Researcher: An aspartate lies on a strand of this target, beside an isoleucine and a loop rich in glycine and alanine. It belongs to a calcium-binding protein from Nocardia, possibly just one domain, and our binder is a 79-residue minibinder.

Target: MSRHHIAARALLAALGTAAAVTLAAPAHAATTVGVRLNGTELRMSGSDFADDIEIGAESDGLTVTSRAATIFIGSDSGCERINDFKVRCRGATTIHAELGLGNDTFLNVTNRPGEISGNVGADNITGGAGDDTLRGGNGNDILDGAGGFDTVIGGNNLDTCIGENESLSCES

Starting design: DPTFVFDRRTADRFVREFRGDPDFERALYAATTPDEVVRAIQRAFHRRRRRSISRSMLRLERRVLRAYAAGRLEVRLAR

Predicted structure:
């Protein structure tokens, strides 16, 4: 009697440990670009590598196109897959992006406002026609608010900041 | 307030600044909507280092984007 109960409990502990390791695995930040919709805010996170991202407009939402990493969306993302490199988020009206590691490029070709952080790496960020907040983070970043009333924050290192209505911590 | 008319003369100014970018030239001259014009211009400016773009062209881009955001950009590039 007791040996079978001990073996079963040990087996359950091993399965629980394996399940915990599976649940702890990095979901989408290491090799993919992650995208989800939170209310009307499109949220994305870059991969750990150099990303090349474009945000486009449709009549009823926003698109994310990646020219480098594939895009991950979870089952509850609120977005739909067009292909491995493009997703559509209907109802999205604003953008929040964290580009992560790597020398990233990010372009918003819409008039929708965005909050874009380059984080680490030499990043090239263009905010589009809307009112934007651009944060370079670490590295020598290029931050262009383009149109609208923008807040541009270079962060650390030597940054190039461009915009009509910038609030600066930029060197040039 | 005044509509910004994006005509052939305006397009030619952008194309001269970005000579050697055939994707930009093709996209811009084929554009029929404000969205298409702005997408072409912003892609071209984003690929290019800002220091290599003349200040007059940077100001022209910003005027186009301001009109676009206000719904006052009109495209007249067809023939």
């Amino acid at each position: 009697m007791s040996r079978h109960h001990i073996a079963a409990r040990a087996l359950l502990a091993a399965l629980g440990t394996a399940a915990a390791v599976t649940l702890a695995a990095p979901a989408h930040a290491a090799t993919t670009v992650g995208v989800r919709l939170n209310g009307t805010e499109l949220r994305m996170s870059g991969s750990d590598f150099a990303d090349d991202i474009e945000i486009g407009a449709e009549s009823d939402g926003l698109t994310v196109t990646s020219r480098a990493a594939t895009i991950f969306i979870g089952s509850d993302s609120g977005c739909e897959r067009i292909n491995d490199f493009k997703v559509r988020c209907r109802g999205a009206t604003t953008i929040h992006a964290e580009l992560g590691l790597g020398n990233d490029t990010f372009l918003n070709v819409t008039n929708r406002p965005g909050e874009i952080s380059g984080n680490v790496g030499a990043d090239n960020i263009t905010g589009g026609a809307g009112d934007d907040t651009l944060r370079g983070g670490n590295g020598n970043d290029i931050l262009d608010g383009a149109g609208g009333f923008d807040t541009v924050i270079g962060g650390n290192n030597l940054d190039t900041c461009i915009g009509e209505n910038e609030s600066l911590s930029c060197e040039s | 307030d005044p509509t910004f008319v994006f005509d052939r003369r305006t397009a030619d100014r952008f194309v001269r600044e970005f000579r050697g970018d055939p994707d930009f030239e093709r996209a811009l001259y084929a554009a029929t909507t404000p969205d298409e014009v702005v997408r072409a211009i912003q892609r071209a400016f984003h690929r290019r280092r800002r220091r290599s773009i003349s200040r007059s062209m940077l100001r022209l881009e910003r005027r186009v984007l301001r009109a676009y955001a206000a719904g006052r950009l009109e495209v007249r590039l067809a023939r």

That aspartate is target D144, initially salt-bridged to binder R50. What kind of evidence do we have?

Modeller: Every structure and binding effect here comes from a prediction model, so these are presumably sensible guesses, not measurements.

Researcher: Binder R62, on helix 4, rests against target E164. Summarise what R62->E does to binding.

Modeller: Predicted binding is reduced, and the model cannot place the binder reliably. An acid beside E164 probably brings repulsion.

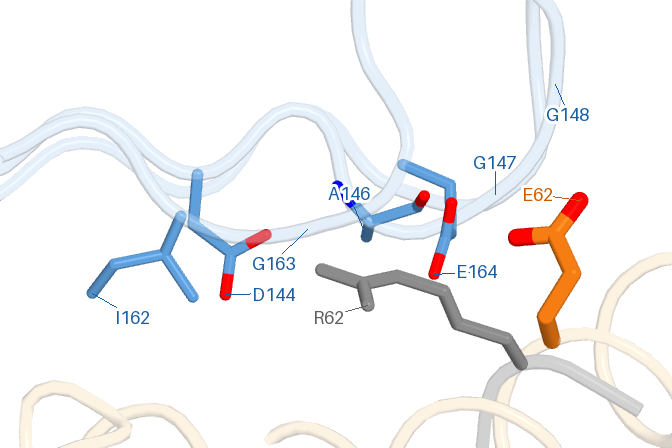
R62->E near target D144 and E164, with the old side chain gray, the new one orange and target residues blue. In every panel, a dashed line is a polar contact in that particular model; the discussion ignores those that don't recur across predictions.

Researcher: Will the target be bound less tightly after R62->D, at that same contact?

Modeller: Yes, far less tightly by prediction, again without a dependable pose. Both acids seem to suit this acidic neighbourhood poorly, so R62 stays.

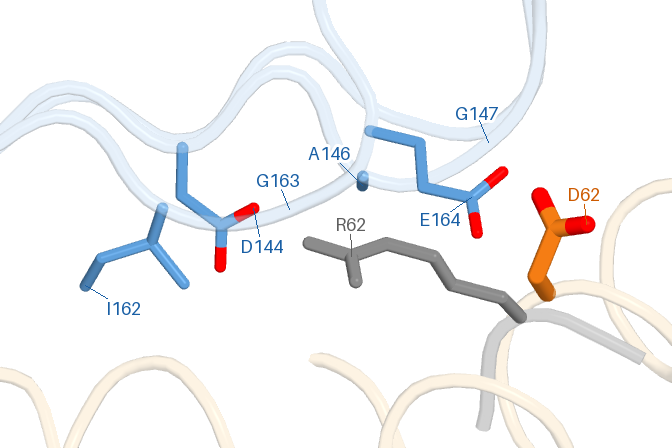
R62->D near target D144, I162 and E164.

Researcher: Binder S52 sits in a loop with no lasting target contact. How does S52->G stack up against the start?

Modeller: Ahead of it in predicted binding, so this becomes the working design. G52 makes no lasting contact either. Glycine may let the loop bend more comfortably, but contacts don't explain the gain.

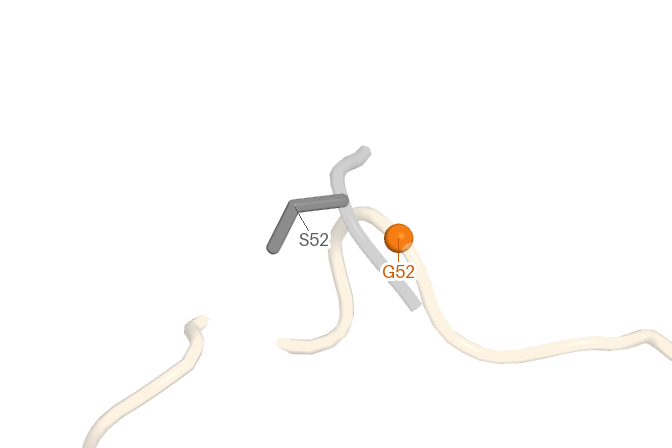
S52->G, with no target residue close enough to draw.

Researcher: Binder Y68, on helix 4, lies against target T110, N111 and A129. What is the consequence of Y68->N?

Modeller: Reduced binding is predicted. N68 keeps no steady hold, and binder L65 loses target G147. Asparagine is probably too small and polar to cover this loop surface.

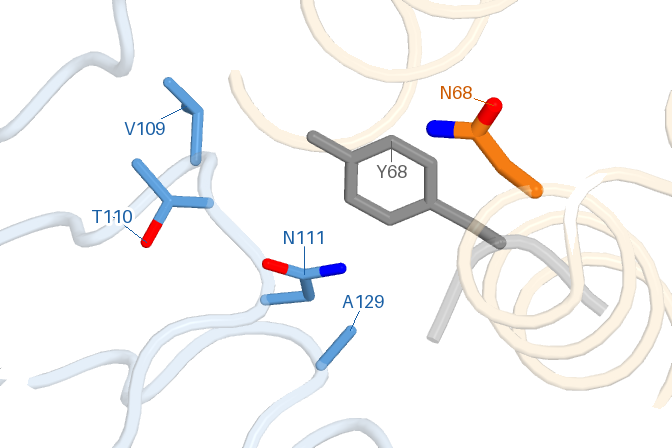
Y68->N beside target T110, N111 and A129.

Researcher: On helix 3, binder R43 salt-bridges target E54 and touches L107. Binder H46 hydrogen-bonds to target T126 and contacts T105, L107 and N124. Does R43->D/H46->Q/Y68->S loosen binding?

Modeller: Yes, greatly, in the prediction, and no trustworthy pose emerges. An acid facing E54 and the loss of two rings could each contribute, but their effects can't be separated.

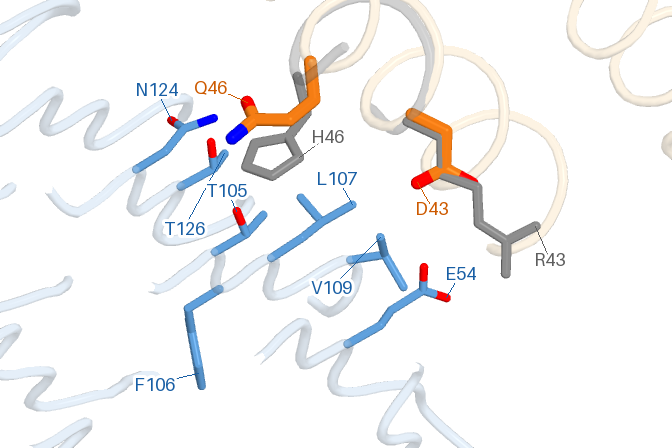
H46->Q and R43->D, overlaid on the earlier pose, near target E54, L107 and T126.

Researcher: Binder Q42 touches target V109, loop residue R50 meets target D144 and I162, and R62 meets E164. How does Q42->N/R50->L/R62->Y compare with the working design?

Modeller: Far behind in predicted binding, with its placement uncertain. Removing two positive charges from an acidic patch may be costly, though no single replacement can be blamed.

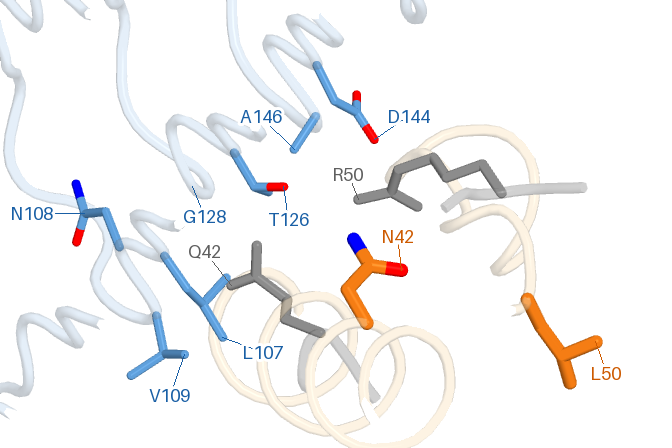
Q42->N and R50->L, overlaid on the earlier pose, near target V109 and D144.

Researcher: Binder loop residue R49 touches target I142, L58 on helix 4 has no steady partner, and Y68 covers target T110, N111 and A129. Summarise the effect of R49->K/L58->R/Y68->F.

Modeller: Enhanced binding is predicted, and all three enter the working design. K49 and F68 keep the old contacts, while R58 gains a salt bridge to target D144. That bridge may help, but the credit belongs to the set.

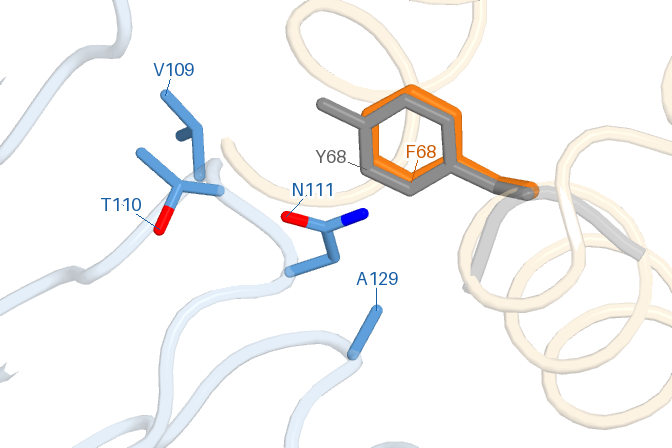
Y68->F beside target T110, N111 and A129.

Researcher: Binder E61, on helix 4, sits near the like charge of target D144. Is the target held less tightly after E61->R?

Modeller: No, more tightly, the model predicts, and R61 is carried forward. It salt-bridges D144 and leans on target A146, probably turning repulsion into attraction. Binder Q42 and R62 gain hydrogen bonds to the target backbone at G127 and G148, respectively. Binder R58 gives up its D144 bridge, and H46 loses target T105.

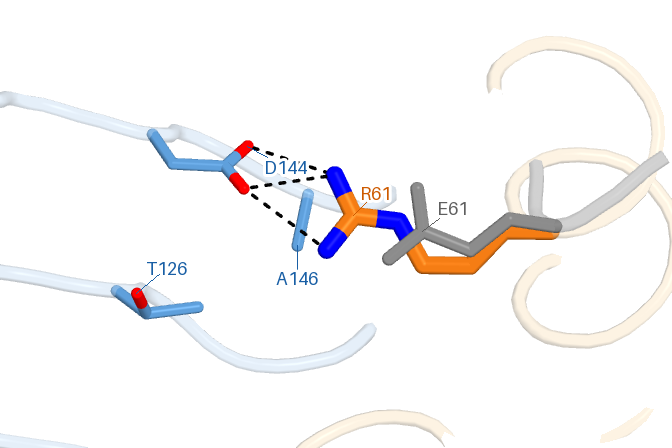
E61->R near target T126, D144 and A146.

Researcher: Binder H46 now hydrogen-bonds to target N124 and T126 and lies against F106 and L107. R50 touches target I162, and R61 pairs with D144. Where does H46->Y/R50->M/R61->K stand?

Modeller: Far behind the working design in predicted binding, with no convincing pose. Tyrosine may crowd the histidine's site, or lysine may not reproduce arginine's pairing. This design can't distinguish those from an effect of methionine.

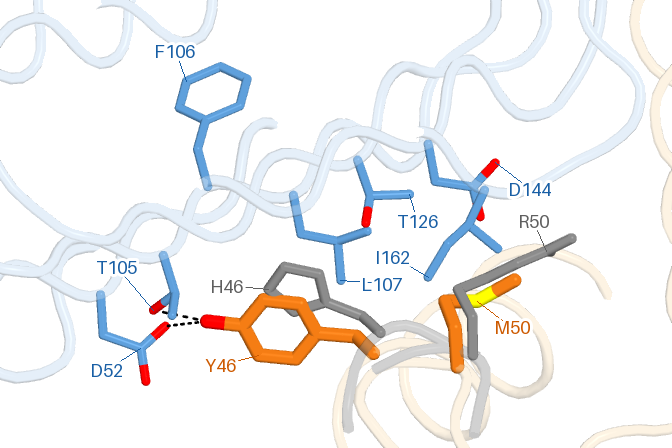
H46->Y and R50->M near target L107, T126 and I162.

Researcher: Binder F68 covers target T110, N111 and A129. What follows from F68->M?

Modeller: Sharply reduced predicted binding. M68 only grazes N111. Together with the asparagine result, this suggests the patch wants a broad, flat ring, and that hydrophobicity alone is insufficient.

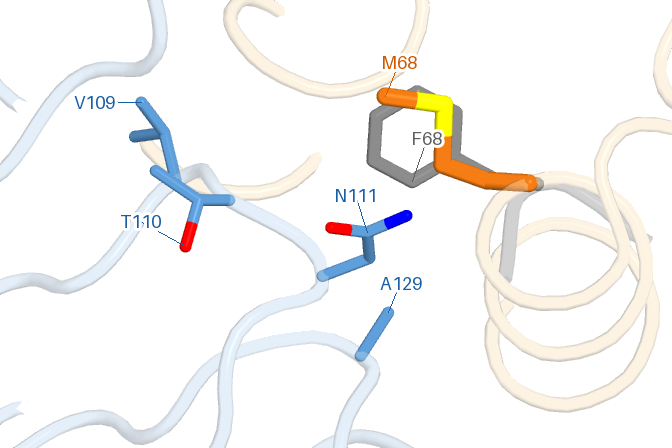
F68->M beside target T110, N111 and A129.

Researcher: Binder K49 rests on target N124 and I142. Will K49->R weaken binding?

Modeller: No, predicted binding is about equal. Arginine touches the same residues, so either long, basic side chain seems to serve. The working design keeps K49.

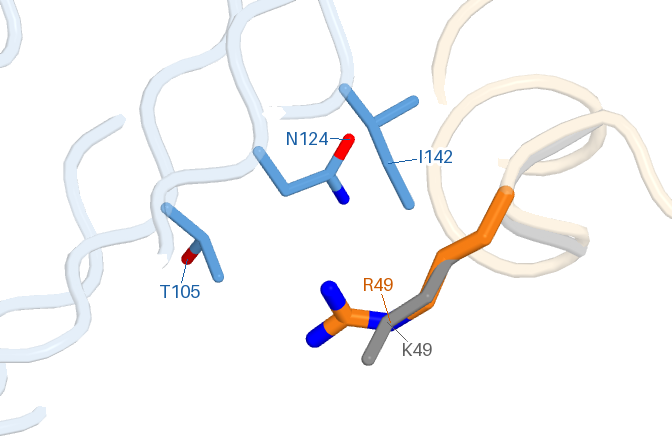
K49->R near target N124 and I142.

Researcher: Binder R61 pairs with target D144 and touches A146. How does R61->V stack up?

Modeller: Far behind in predicted binding, and the model settles on no reliable pose. Valine presumably lacks both the reach and the charge to engage D144.

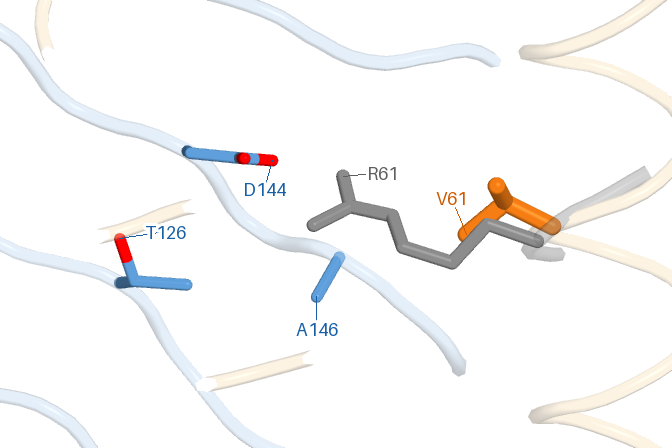
R61->V, overlaid on the earlier pose, near target D144 and A146.

Researcher: Binder Q42, on helix 3, hydrogen-bonds to the backbone of target G127. Summarise the effect of Q42->R.

Modeller: Predicted binding is greatly reduced, and the pose is doubtful. Arginine may be too long for this spot against the backbone, so extra positive charge doesn't help everywhere.

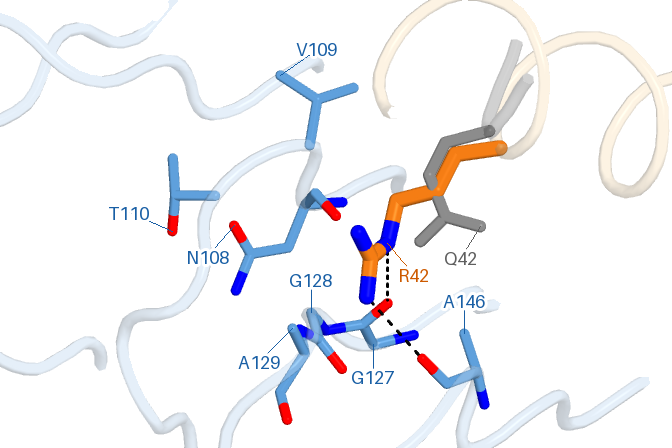
Q42->R near target V109, G127 and A146.

Researcher: Binder R39, on helix 3, touches target V109. Q42 bonds to target G127, and L65 on helix 4 lies over target A129, A146 and G147. Is binding looser after R39->Y/Q42->Y/L65->W?

Modeller: Yes, much looser, as modelled. The tyrosines reach the target backbone, Y39 at N111 and Y42 at G147, while W65 rests on G147 and G148. But the binder shifts, R62 loses its backbone bonds to target A146 and G148, and F68 leaves N111. The added bulk may displace a better fit.

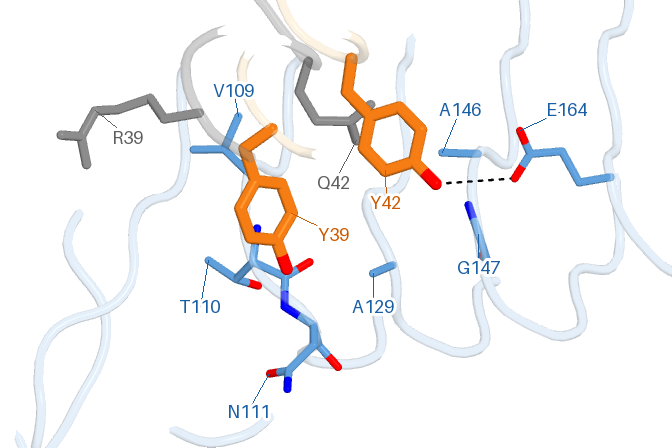
Q42->Y and R39->Y near target V109, N111 and G147.

Researcher: Binder A69, on helix 4, touches target A129. How does A69->I compare?

Modeller: It falls behind the working design in predicted binding, although I69 keeps A129 and adds target N111. The contacts don't explain the loss; perhaps a branched side chain fits awkwardly here.

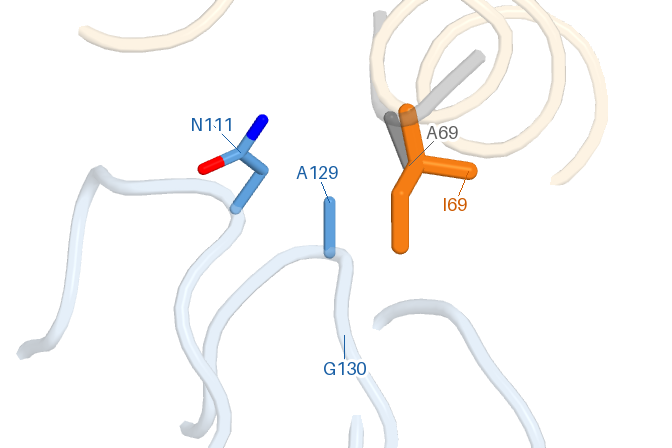
A69->I beside target N111 and A129.

Researcher: Binder Q42 bonds to target G127, R43 pairs with target E54 near target R67, and F68 covers the N111 patch. What does Q42->F/R43->Y/F68->T do?

Modeller: It greatly reduces predicted binding. F42 spreads across target L107, V109 and nearby loops, Y43 hydrogen-bonds to E54 and R67, and binder R39 takes over the E54 bridge. However, T68 has no lasting contact, R62 loses its backbone bonds, and L65 leaves target G147. The gains on helix 3 apparently can't offset the losses on helix 4.

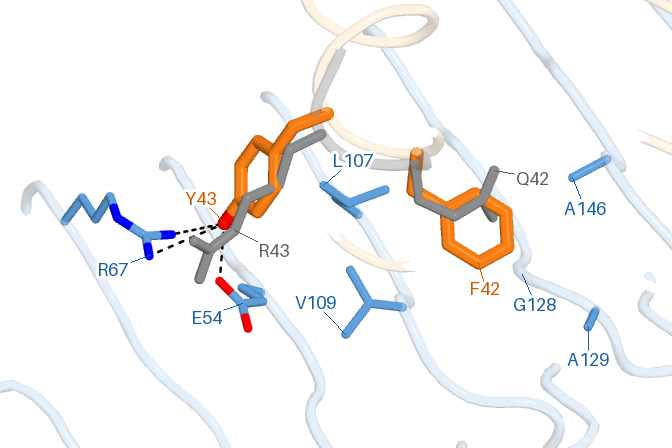
Q42->F and R43->Y near target E54, R67, L107 and V109.

Researcher: Back at binder R61, with its D144 bridge and A146 contact, will R61->M loosen the hold?

Modeller: Yes, a large loss is predicted. M61 merely brushes target A146. Binder R58 resumes its bridge to D144, and Q42 swaps target G127 for the backbone of N108. With glutamate, valine and methionine all trailing arginine, positive charge at this particular position seems important.

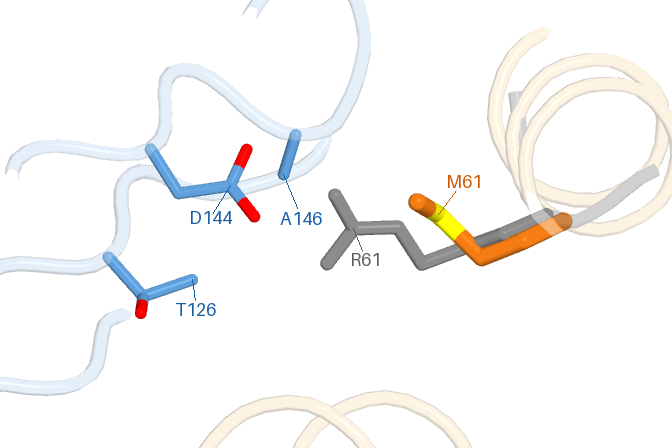
R61->M near target D144 and A146.

Researcher: Binder R39 touches target V109, Q42 bonds to G127, and R62 bonds to the backbone of target A146 and G148 while touching E164. How does R39->Y/Q42->N/R62->V stack up?

Modeller: Far behind in predicted binding, with a shifted pose. Y39 adds target T110, N42 only skims L107 and A146, and V62 retains just E164. Binder R66 gains a bridge to E164, but L65 loses target A129 and F68 loses N111. The missing backbone bonds plausibly contribute, though none of these replacements is isolated.

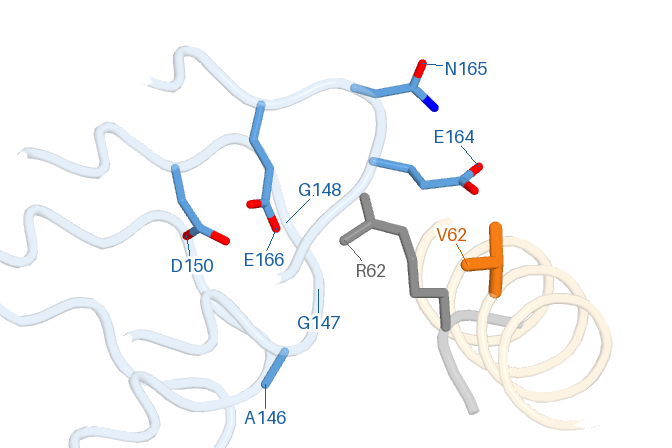
R62->V near target A146, G148 and E164.

Researcher: Which design is best overall?

Modeller: The one carrying R49->K/S52->G/L58->R/E61->R/Y68->F. It is predicted to bind far better than the start, with a confidently modelled interface.

Final design: DPTFVFDRRTADRFVREFRGDPDFERALYAATTPDEVVRAIQRAFHRRKRRGISRSMRRLRRRVLRAFAAGRLEVRLAR

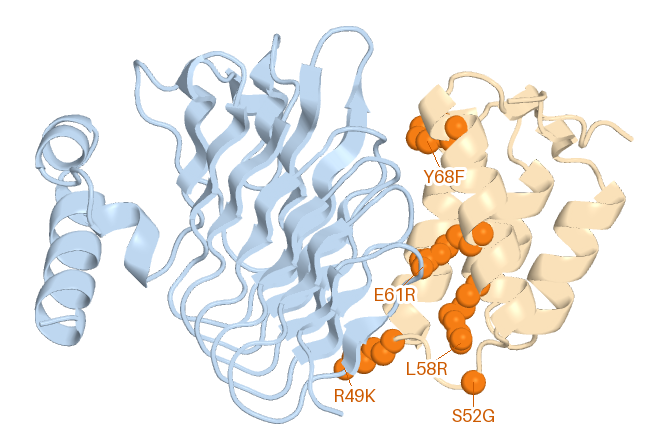
The final complex, with the target pale blue, the binder pale orange and side chains that differ from the start as orange spheres.

Researcher: So what does this target want from a binder?

Modeller: On helix 4, the predictions favor arginine at 61 to pair with target D144, and arginine at 62 to bond to the backbone beside E164. They favor an aromatic ring at 68 over target T110, N111 and A129, and a small alanine at 69. In the binder loop, they favor glycine at 52 and accept lysine or arginine at 49.

On helix 3, glutamine at 42 suits the backbone of target G127. Binder R43 pairs with target E54, H46 bonds to N124 and T126, and L65 covers A146 and G147, though these three were only replaced in combinations.

The predictions argue against acids at 61 or 62, uncharged replacements at 61, losing the ring at 68, arginine at 42, and bulky combinations that gain local contacts while disturbing helix 4.